Researcher: The target is NrdH-redoxin from Devosia, a small thiol-disulfide protein, and the binder is a nanobody. Here are the two sequences, with residues numbered sequentially along each chain.

Target: MQTSSSTTIEIYTTPTCPDCRQLKAWFDQLGIPFEEHDLARPGVAEQAKARTGVRVAPITVVGTKVYYGTHDTQRARLRQDWPGLFGSGR
Starting nanobody: QVQLVESGGGLVQAGGSLRLSCAASERIDSFDFMGWFRQAPGKEREFVAAIIISGGLTDYADSVKGRFTISRDNNKNTISLQMNSLKPEDTAVYYCAATTGWYSSTDAGAIRHWGQGTQVTVSS

In silico complex, binder last:
Amino acid sequence: MQTSSSTTIEIYTTPTCPDCRQLKAWFDQLGIPFEEHDLARPGVAEQAKARTGVRVAPITVVGTKVYYGTHDTQRARLRQDWPGLFGSGR
Amino acid sequence: QVQLVESGGGLVQAGGSLRLSCAASERIDSFDFMGWFRQAPGKEREFVAAIIISGGLTDYADSVKGRFTISRDNNKNTISLQMNSLKPEDTAVYYCAATTGWYSSTDAGAIRHWGQGTQVTVSS
Repeated sequence: MQTSSSTTIEIYTTPTCPDCRQLKAWFDQLGIPFEEHDLARPGVAEQAKARTGVRVAPITVVGTKVYYGTHDTQRARLRQDWPGLFGSGR
Repeated sequence: QVQLVESGGGLVQAGGSLRLSCAASERIDSFDFMGWFRQAPGKEREFVAAIIISGGLTDYADSVKGRFTISRDNNKNTISLQMNSLKPEDTAVYYCAATTGWYSSTDAGAIRHWGQGTQVTVSS
């Protein structure tokens, strides 16, 4: 049986978002798969607001935890909360 | 029509402190974002600090973390930026910024409302 156990990572982005690009590049450098949700698509912005409570991209969801703010702030919090996945902040 | 008015800029020696304020013509909780950008001569306007209003998060550019603190006063419809341990490279015109709807906090092109700017000059 093929078993794949991974924490699901989702990111809500806009097309012109600099922090979104930097955060995605960071995930790519670490080899971390993620699902991207484009806030410009119909219905996505409403879903994101209902799910997360904020309207500021990027928004990262890891399991049930929600992260927002600049890419630097999100990277620091992700490393703090998920050191096995994103590495320690040392 | 939204109006943002900055105050508190000035000349200060390196290592000193300044506190900027921004008064809004509307209630702060009507925005999704309020914050500060700055622009030095010959450079692009850059993000400094933000309050993501609905979520309560404050966030900062890496260059000012630990030195600057953004805060809000809903009763006065103001946000403030406490700037400590100022350096000559902090010299810039500081702009209050606000927007509603979806945006990226560091994307100046997504900001809908700007103040007039207040000059901060840090001498060595």

Where does the nanobody sit?

Modeller: On a patch of the target made of the loop around Thr14, Thr16 and Cys17, the helix residues Ala45 and Lys49, the stretch from Gly53 to Ala57, and the turn from Tyr68 to Thr70. CDR3 covers most of it: Trp102 lies in a greasy area between Leu39 and Ile59, Tyr103 pairs backbone to backbone with Arg55 and Ala57, and Thr106 and Asp107 hydrogen-bond to Asp19 and Thr16. CDR2 reaches Gly53, Tyr68 and Thr70, and Asp32 in CDR1 forms a salt bridge with Arg55. All of this is computed, not measured: the complexes are predicted structures, and each variant is judged by how its modelled interface scores.

Researcher: The first variant changes Ser105 to Leu, in CDR3. What does the serine do?

Modeller: It only grazes the target's Val56, Ala57 and Thr70. The edit is predicted to boost binding by a large margin, so Leu105 is carried forward. The leucine lies against Val56, Gly69 and Thr70, and its backbone pairs with Ala57. A likely reason is that a greasy side chain suits this partly nonpolar spot better than a small polar one.

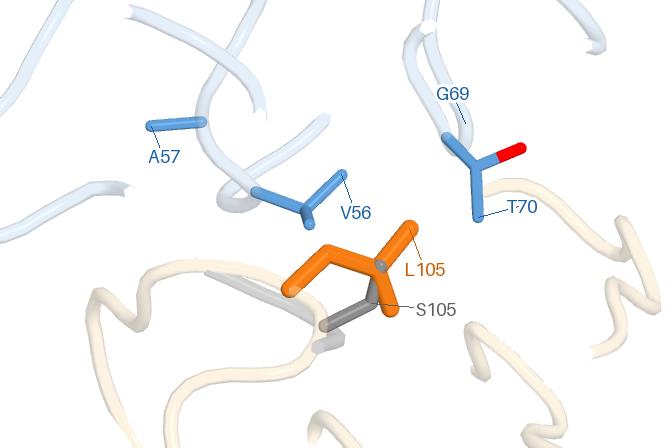
Ser105 to Leu, with the old side chain in gray, the new one in orange and target residues Val56, Ala57, Gly69 and Thr70 in blue. Here and below, any dashes link polar atoms that lie close in one sampled model; the description keeps to bonds found in a majority of the models.

Researcher: Next, a double variant: Gly55 to Ala in CDR2 and Gly101 to Ser in CDR3.

Modeller: Gly55 hydrogen-bonds through its backbone to the target's Tyr68, while Gly101 sits lightly near Arg55. Together the edits are computed to be unfavorable, and the best design so far stays. Ala55 touches Tyr68 but loses the hydrogen bond, and Trp102 gives up Val56 and Ile59. That may explain the drop, though the pair doesn't show which edit matters more.

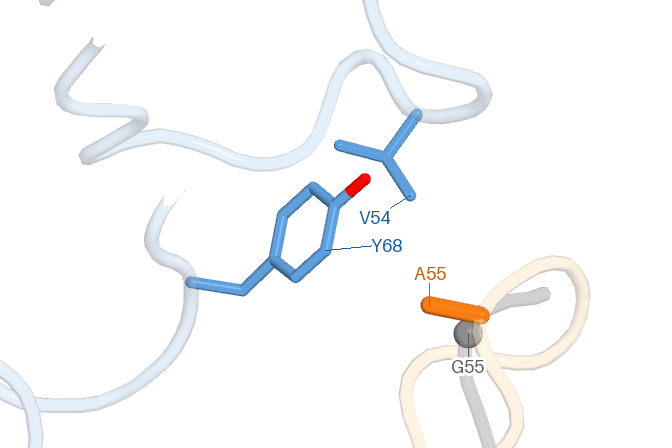
Gly55 to Ala, beside target residues Val54 and Tyr68.

Researcher: Then Thr99 to Glu with Trp102 to Tyr, both in CDR3.

Modeller: Thr99 has no steady contact. Trp102 spreads over Leu39, Ala45, Ala48, Lys49, Arg55, Val56 and Ile59. The pair is expected to be a stronger binder, and both edits are kept. Tyr102 settles on Thr14, Leu39, Ala40 and Ala45, and Asp32 now bridges to Lys49 as well as Arg55. Perhaps the smaller ring fits more easily. Glu99 still touches nothing steadily, so its share is unknown.

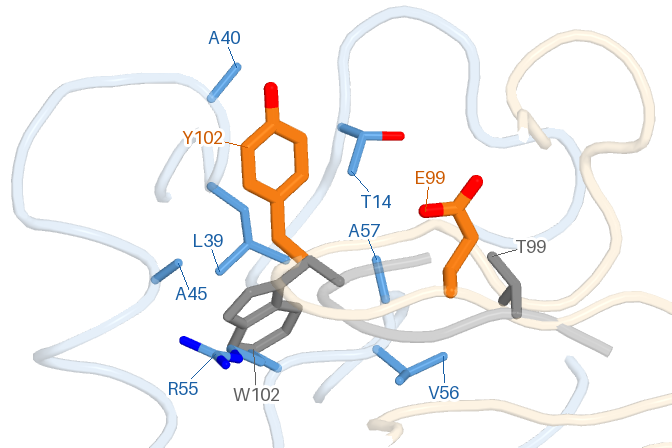
Trp102 to Tyr and Thr99 to Glu, with target residues Thr14, Leu39, Ala40, Ala45, Arg55, Val56 and Ala57.

Researcher: What about Ser54 to Gly in CDR2, together with Gly101 to Leu?

Modeller: Ser54 uses its side chain to hydrogen-bond to the backbone of the target's Gly53, and Gly101 is only close to Arg55. The double variant is predicted to diminish binding severely, so it is dropped. Gly54 has no side chain to make that hydrogen bond, a plausible part of the loss, but Leu101 is there too and the two can't be separated here.

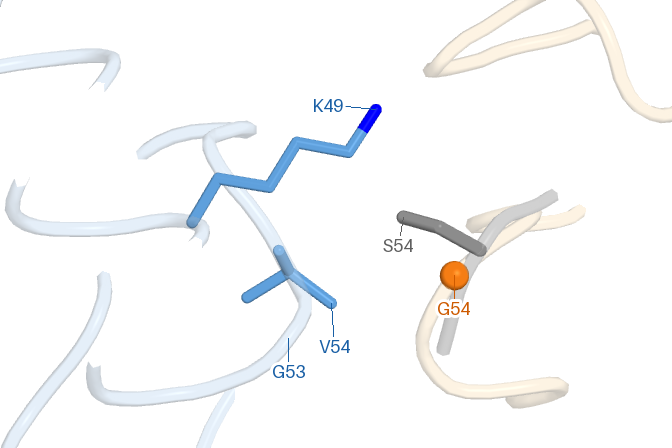
Ser54 to Gly, near target residues Lys49, Gly53 and Val54.

Researcher: Asp32 to Asn in CDR1, with Leu57 to Tyr in CDR2?

Modeller: Asp32 forms salt bridges with Lys49 and Arg55, and Leu57 rests on Tyr68. This variant is expected to be a much weaker binder, and the best design so far is unchanged. The model no longer places either new residue reliably, so there are no new contacts to read. Asparagine has no charge to offer two basic residues, which may contribute.

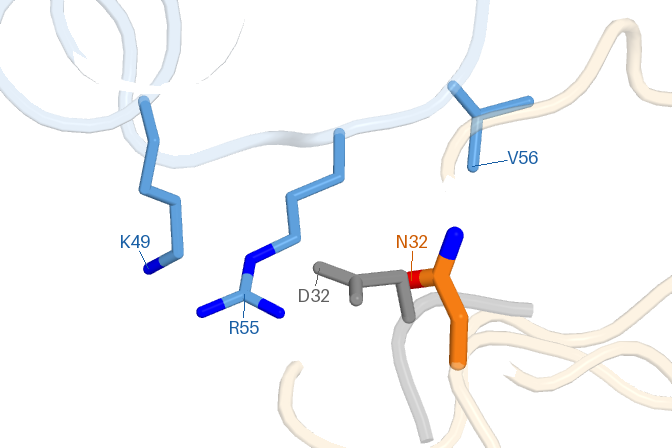
Asp32 to Asn, facing target residues Lys49, Arg55 and Val56.

Researcher: Now Gly101 to Leu by itself.

Modeller: The glycine's only neighbor is Arg55, at the edge of contact. Alone, the edit is predicted to be highly damaging, and it is not carried forward. Leu101 sits no closer to Arg55, and Thr100 even gains a backbone hydrogen bond to it, so the contacts don't explain the result. One possibility is that this part of CDR3 needs the freedom only glycine has.

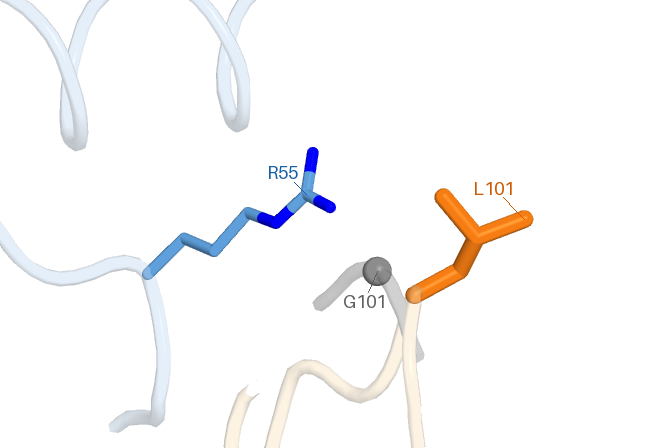
Gly101 to Leu, beside target residue Arg55.

Researcher: Next, Asp32 to Glu with Asp59 to Gly.

Modeller: Asp32 holds Lys49 and Arg55. Asp59, in CDR2, hydrogen-bonds to Thr70 and Thr73. The pair is computed to be strongly unfavorable, and both aspartates stay. Neither replacement has a dependable position in the model. Glycine can't supply the side-chain hydrogen bonds of Asp59, a likely cost; whether the longer acid at 32 also hurts is unresolved.

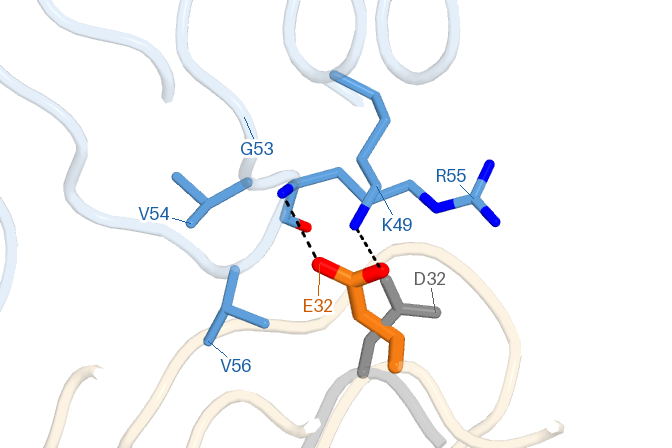
Asp32 to Glu, with target residues Lys49, Gly53, Val54, Arg55 and Val56.

Researcher: And Ser54 to Arg, a single edit?

Modeller: Ser54 still has its hydrogen bond to the backbone of Gly53. The arginine is expected to reduce affinity, clearly though not drastically, so the serine remains. Arg54 merely brushes Gly53, and Phe47 loses its contact with Thr70, while Tyr102 gains one with Arg55. Losing the serine's hydrogen bond is the simplest explanation.

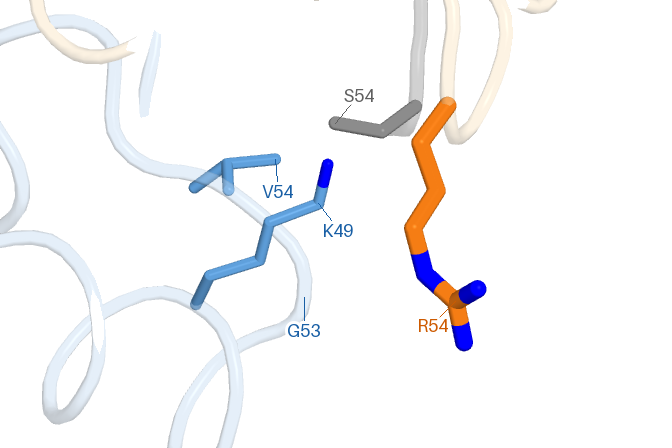
Ser54 to Arg, near target residues Lys49, Gly53 and Val54.

Researcher: Leu57 to Ile, combined with Leu105 to Tyr.

Modeller: Leu57 lies on Tyr68, and Leu105 covers Val56, Gly69 and Thr70 while pairing with Ala57. The combination is predicted to be very damaging, and both leucines are retained. Neither new side chain is placed with any certainty. Tyrosine may be too bulky for the spot that leucine fills, but the isoleucine is not cleared of blame.

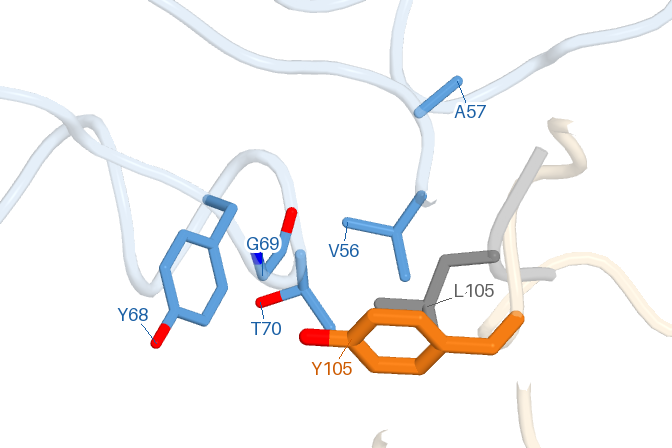
Leu105 to Tyr, with target residues Val56, Ala57, Tyr68, Gly69 and Thr70.

Researcher: Leu57 to Val, with Gly101 to Pro?

Modeller: The old residues are the leucine on Tyr68 and the glycine near Arg55. This variant is expected to be a far weaker binder and is set aside. Yet Val57 keeps its contact with Tyr68, and Pro101 gains a backbone hydrogen bond to Arg55, so the contacts offer no explanation. Proline's rigidity at a glycine position is a reasonable suspect.

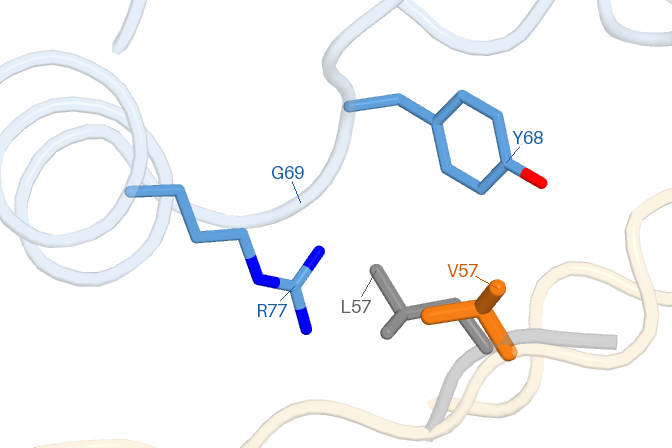
Leu57 to Val, with target residues Tyr68, Gly69 and Arg77.

Researcher: Gly101 to Leu again, now with Tyr103 to Arg.

Modeller: Tyr103 pairs through its backbone with Arg55 and Ala57; Gly101 just approaches Arg55. The pair is predicted to diminish binding heavily, and the best design so far holds. Arg103 keeps only the Ala57 pairing, and Asp32 loses Lys49. A positive side chain near Arg55 is probably unwelcome, but Leu101 is already damaging in the predictions by itself.

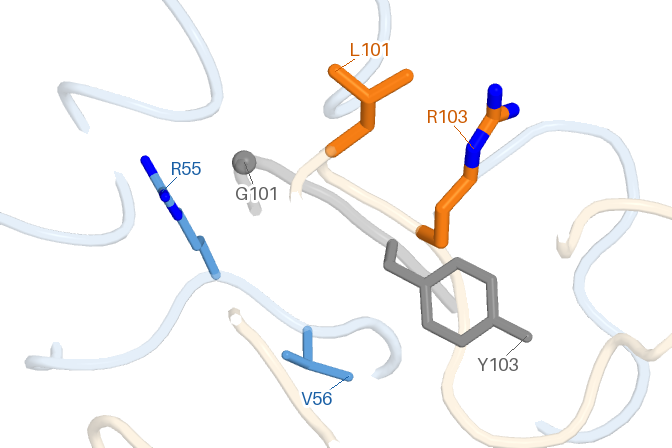
Tyr103 to Arg and Gly101 to Leu, with target residues Arg55 and Val56.

Researcher: And Tyr103 to Phe alone?

Modeller: The tyrosine's steady contacts are those backbone pairings. The edit is predicted to be tolerated, with essentially no change, so Tyr103 stays in the best design so far. Phe103 keeps both pairings. The lost hydroxyl had no steady contact of its own, which fits the flat result.

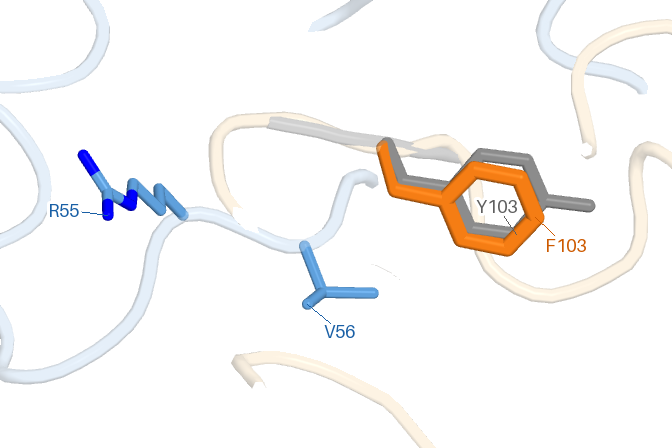
Tyr103 to Phe, with target residues Arg55 and Val56.

Researcher: Asp59 to Tyr, with Asp107 to Leu in CDR3.

Modeller: Asp59 hydrogen-bonds to Thr70 and Thr73; Asp107 hydrogen-bonds to Thr16 and touches Pro18. Together the edits are computed to be very unfavorable, and neither is adopted. Both new residues lack a trustworthy position. Swapping two acids that serve threonines for bulkier side chains probably costs hydrogen bonds, though the shares are unknown.

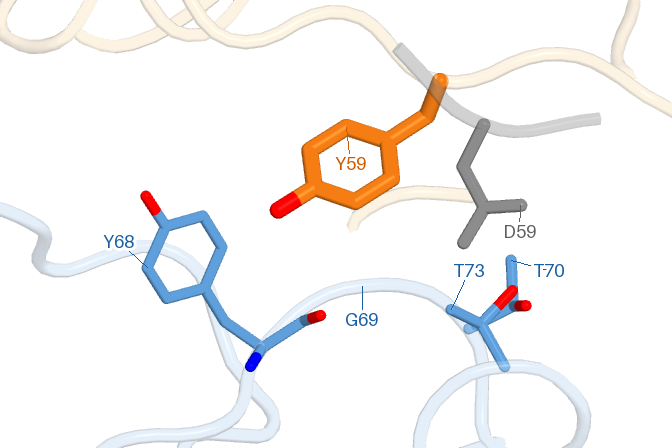
Asp59 to Tyr, with target residues Tyr68, Gly69, Thr70 and Thr73.

Researcher: Gly55 to Leu, with Tyr103 to Val?

Modeller: Gly55 gives its backbone hydrogen bond to Tyr68, and Tyr103 its two backbone pairings. This pair is expected to enhance affinity, and both edits join the best design so far. Leu55 covers Val54 and Tyr68 in place of the hydrogen bond. Val103 keeps the pairings and touches Val56, as does Phe33. More nonpolar contact is the likely gain, not assignable to one edit.

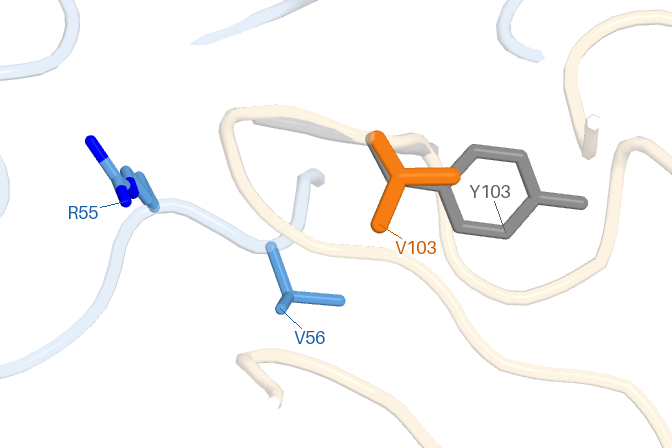
Tyr103 to Val, with target residues Arg55 and Val56.

Researcher: Thr106 to Leu with Asp107 to Gly, both in CDR3.

Modeller: Thr106 hydrogen-bonds to the target's Asp19, and Asp107 to Thr16. The double variant is predicted to be severely damaging and goes no further. The model is unsure where either new residue lies. Neither leucine nor glycine has a side chain that can hydrogen-bond, which may be why.

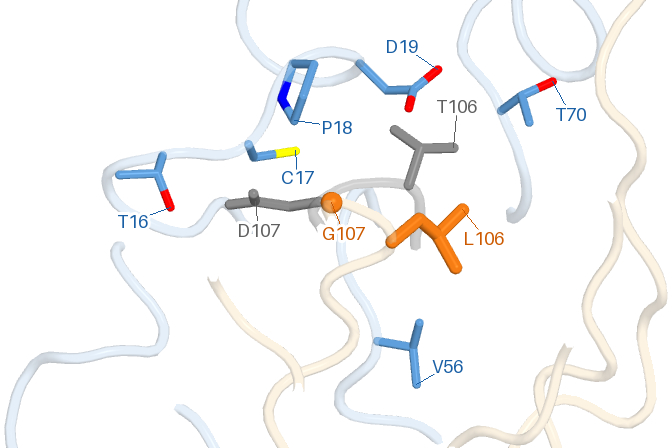
Thr106 to Leu and Asp107 to Gly, laid onto the earlier design's pose, with target residues Thr16, Cys17, Pro18, Asp19, Val56 and Thr70.

Researcher: Leu55 back to Gly, with Leu105 to His.

Modeller: Leu55 covers Val54 and Tyr68; Leu105 covers Val56, Gly69 and Thr70 and pairs with Ala57. The pair is expected to reduce affinity greatly, so both leucines stay. Gly55 regains its backbone hydrogen bond to Tyr68, but His105 loses Thr70 and the Ala57 pairing. Histidine is more polar than leucine, a probable handicap beside Val56.

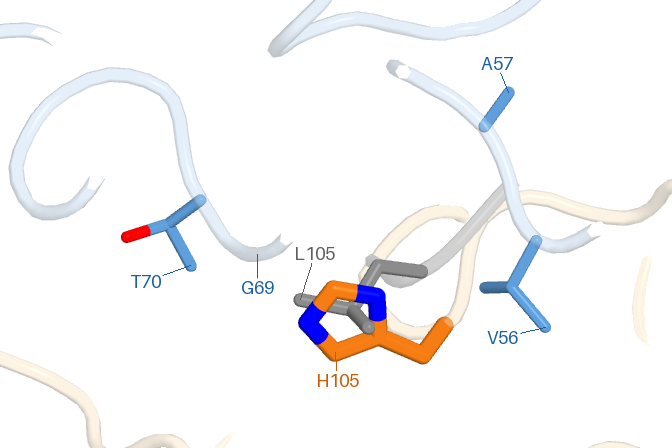
Leu105 to His, with target residues Val56, Ala57, Gly69 and Thr70.

Researcher: Last, Thr106 to Leu alone.

Modeller: The threonine's contact is its hydrogen bond to Asp19. By itself, the edit is predicted to weaken binding markedly, and it is rejected. Leu106 still lies against Asp19, and Ser104 loses its touch on Thr14. A greasy side chain next to an acid, with the hydrogen bond gone, is a poor exchange.

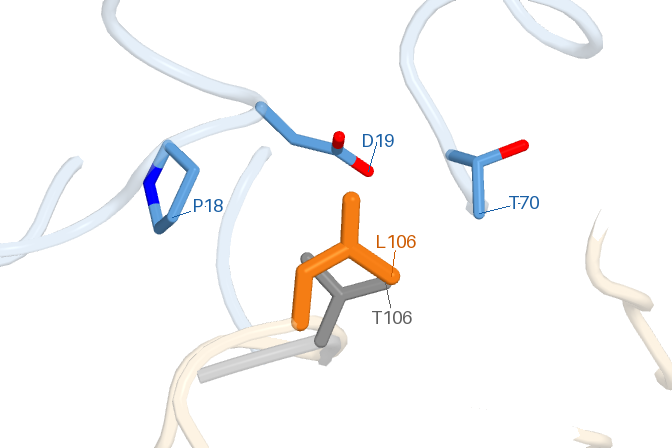
Thr106 to Leu, with target residues Pro18, Asp19 and Thr70.

Researcher: So which design ends up best?

Modeller: The one carrying Gly55 to Leu, Thr99 to Glu, Trp102 to Tyr, Tyr103 to Val and Ser105 to Leu. It is predicted to bind far better than the start, and its modelled interface is confident.

Final nanobody: QVQLVESGGGLVQAGGSLRLSCAASERIDSFDFMGWFRQAPGKEREFVAAIIISLGLTDYADSVKGRFTISRDNNKNTISLQMNSLKPEDTAVYYCAAETGYVSLTDAGAIRHWGQGTQVTVSS

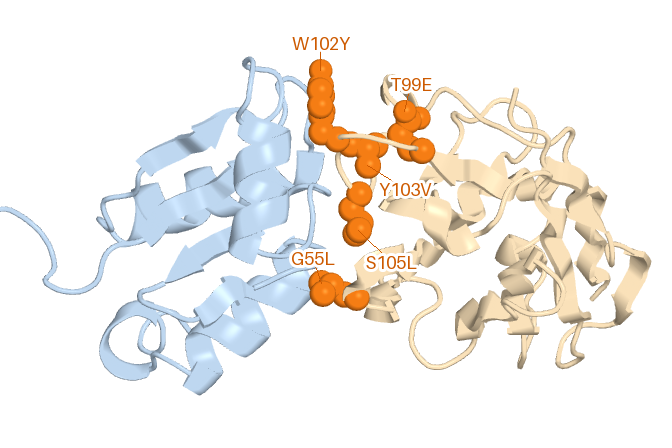
The whole final complex, target in pale blue and binder in pale orange, with the side chains that differ from the start as orange spheres.

Researcher: What does this target want from a binder?

Modeller: The predictions favor a greasy center with polar anchors around it. Position 105 wants leucine over Val56 and Thr70; serine is weaker there, and tyrosine and histidine appear only in losing pairs. Position 102 seems to prefer tyrosine to tryptophan, and 55 and 103 seem to suit leucine and valine, but those gains came in pairs. At 103 the backbone pairing matters most, since phenylalanine changes nothing.

Among the anchors, Thr106 facing Asp19 and Ser54 facing Gly53 have the firmest support, because single edits there are unfavorable. Aspartates at 32, 59 and 107 match the basic residues and threonines opposite them, and Leu57 matches Tyr68, though these were only tested in pairs.

Avoid side chains at Gly101: leucine alone is very damaging in the predictions, and serine and proline appear only in losing pairs. Avoid a greasy residue against Asp19 too. One question stays open: the binder's Asp62 sits near the target's Asp72, like charge to like, and no variant tests it.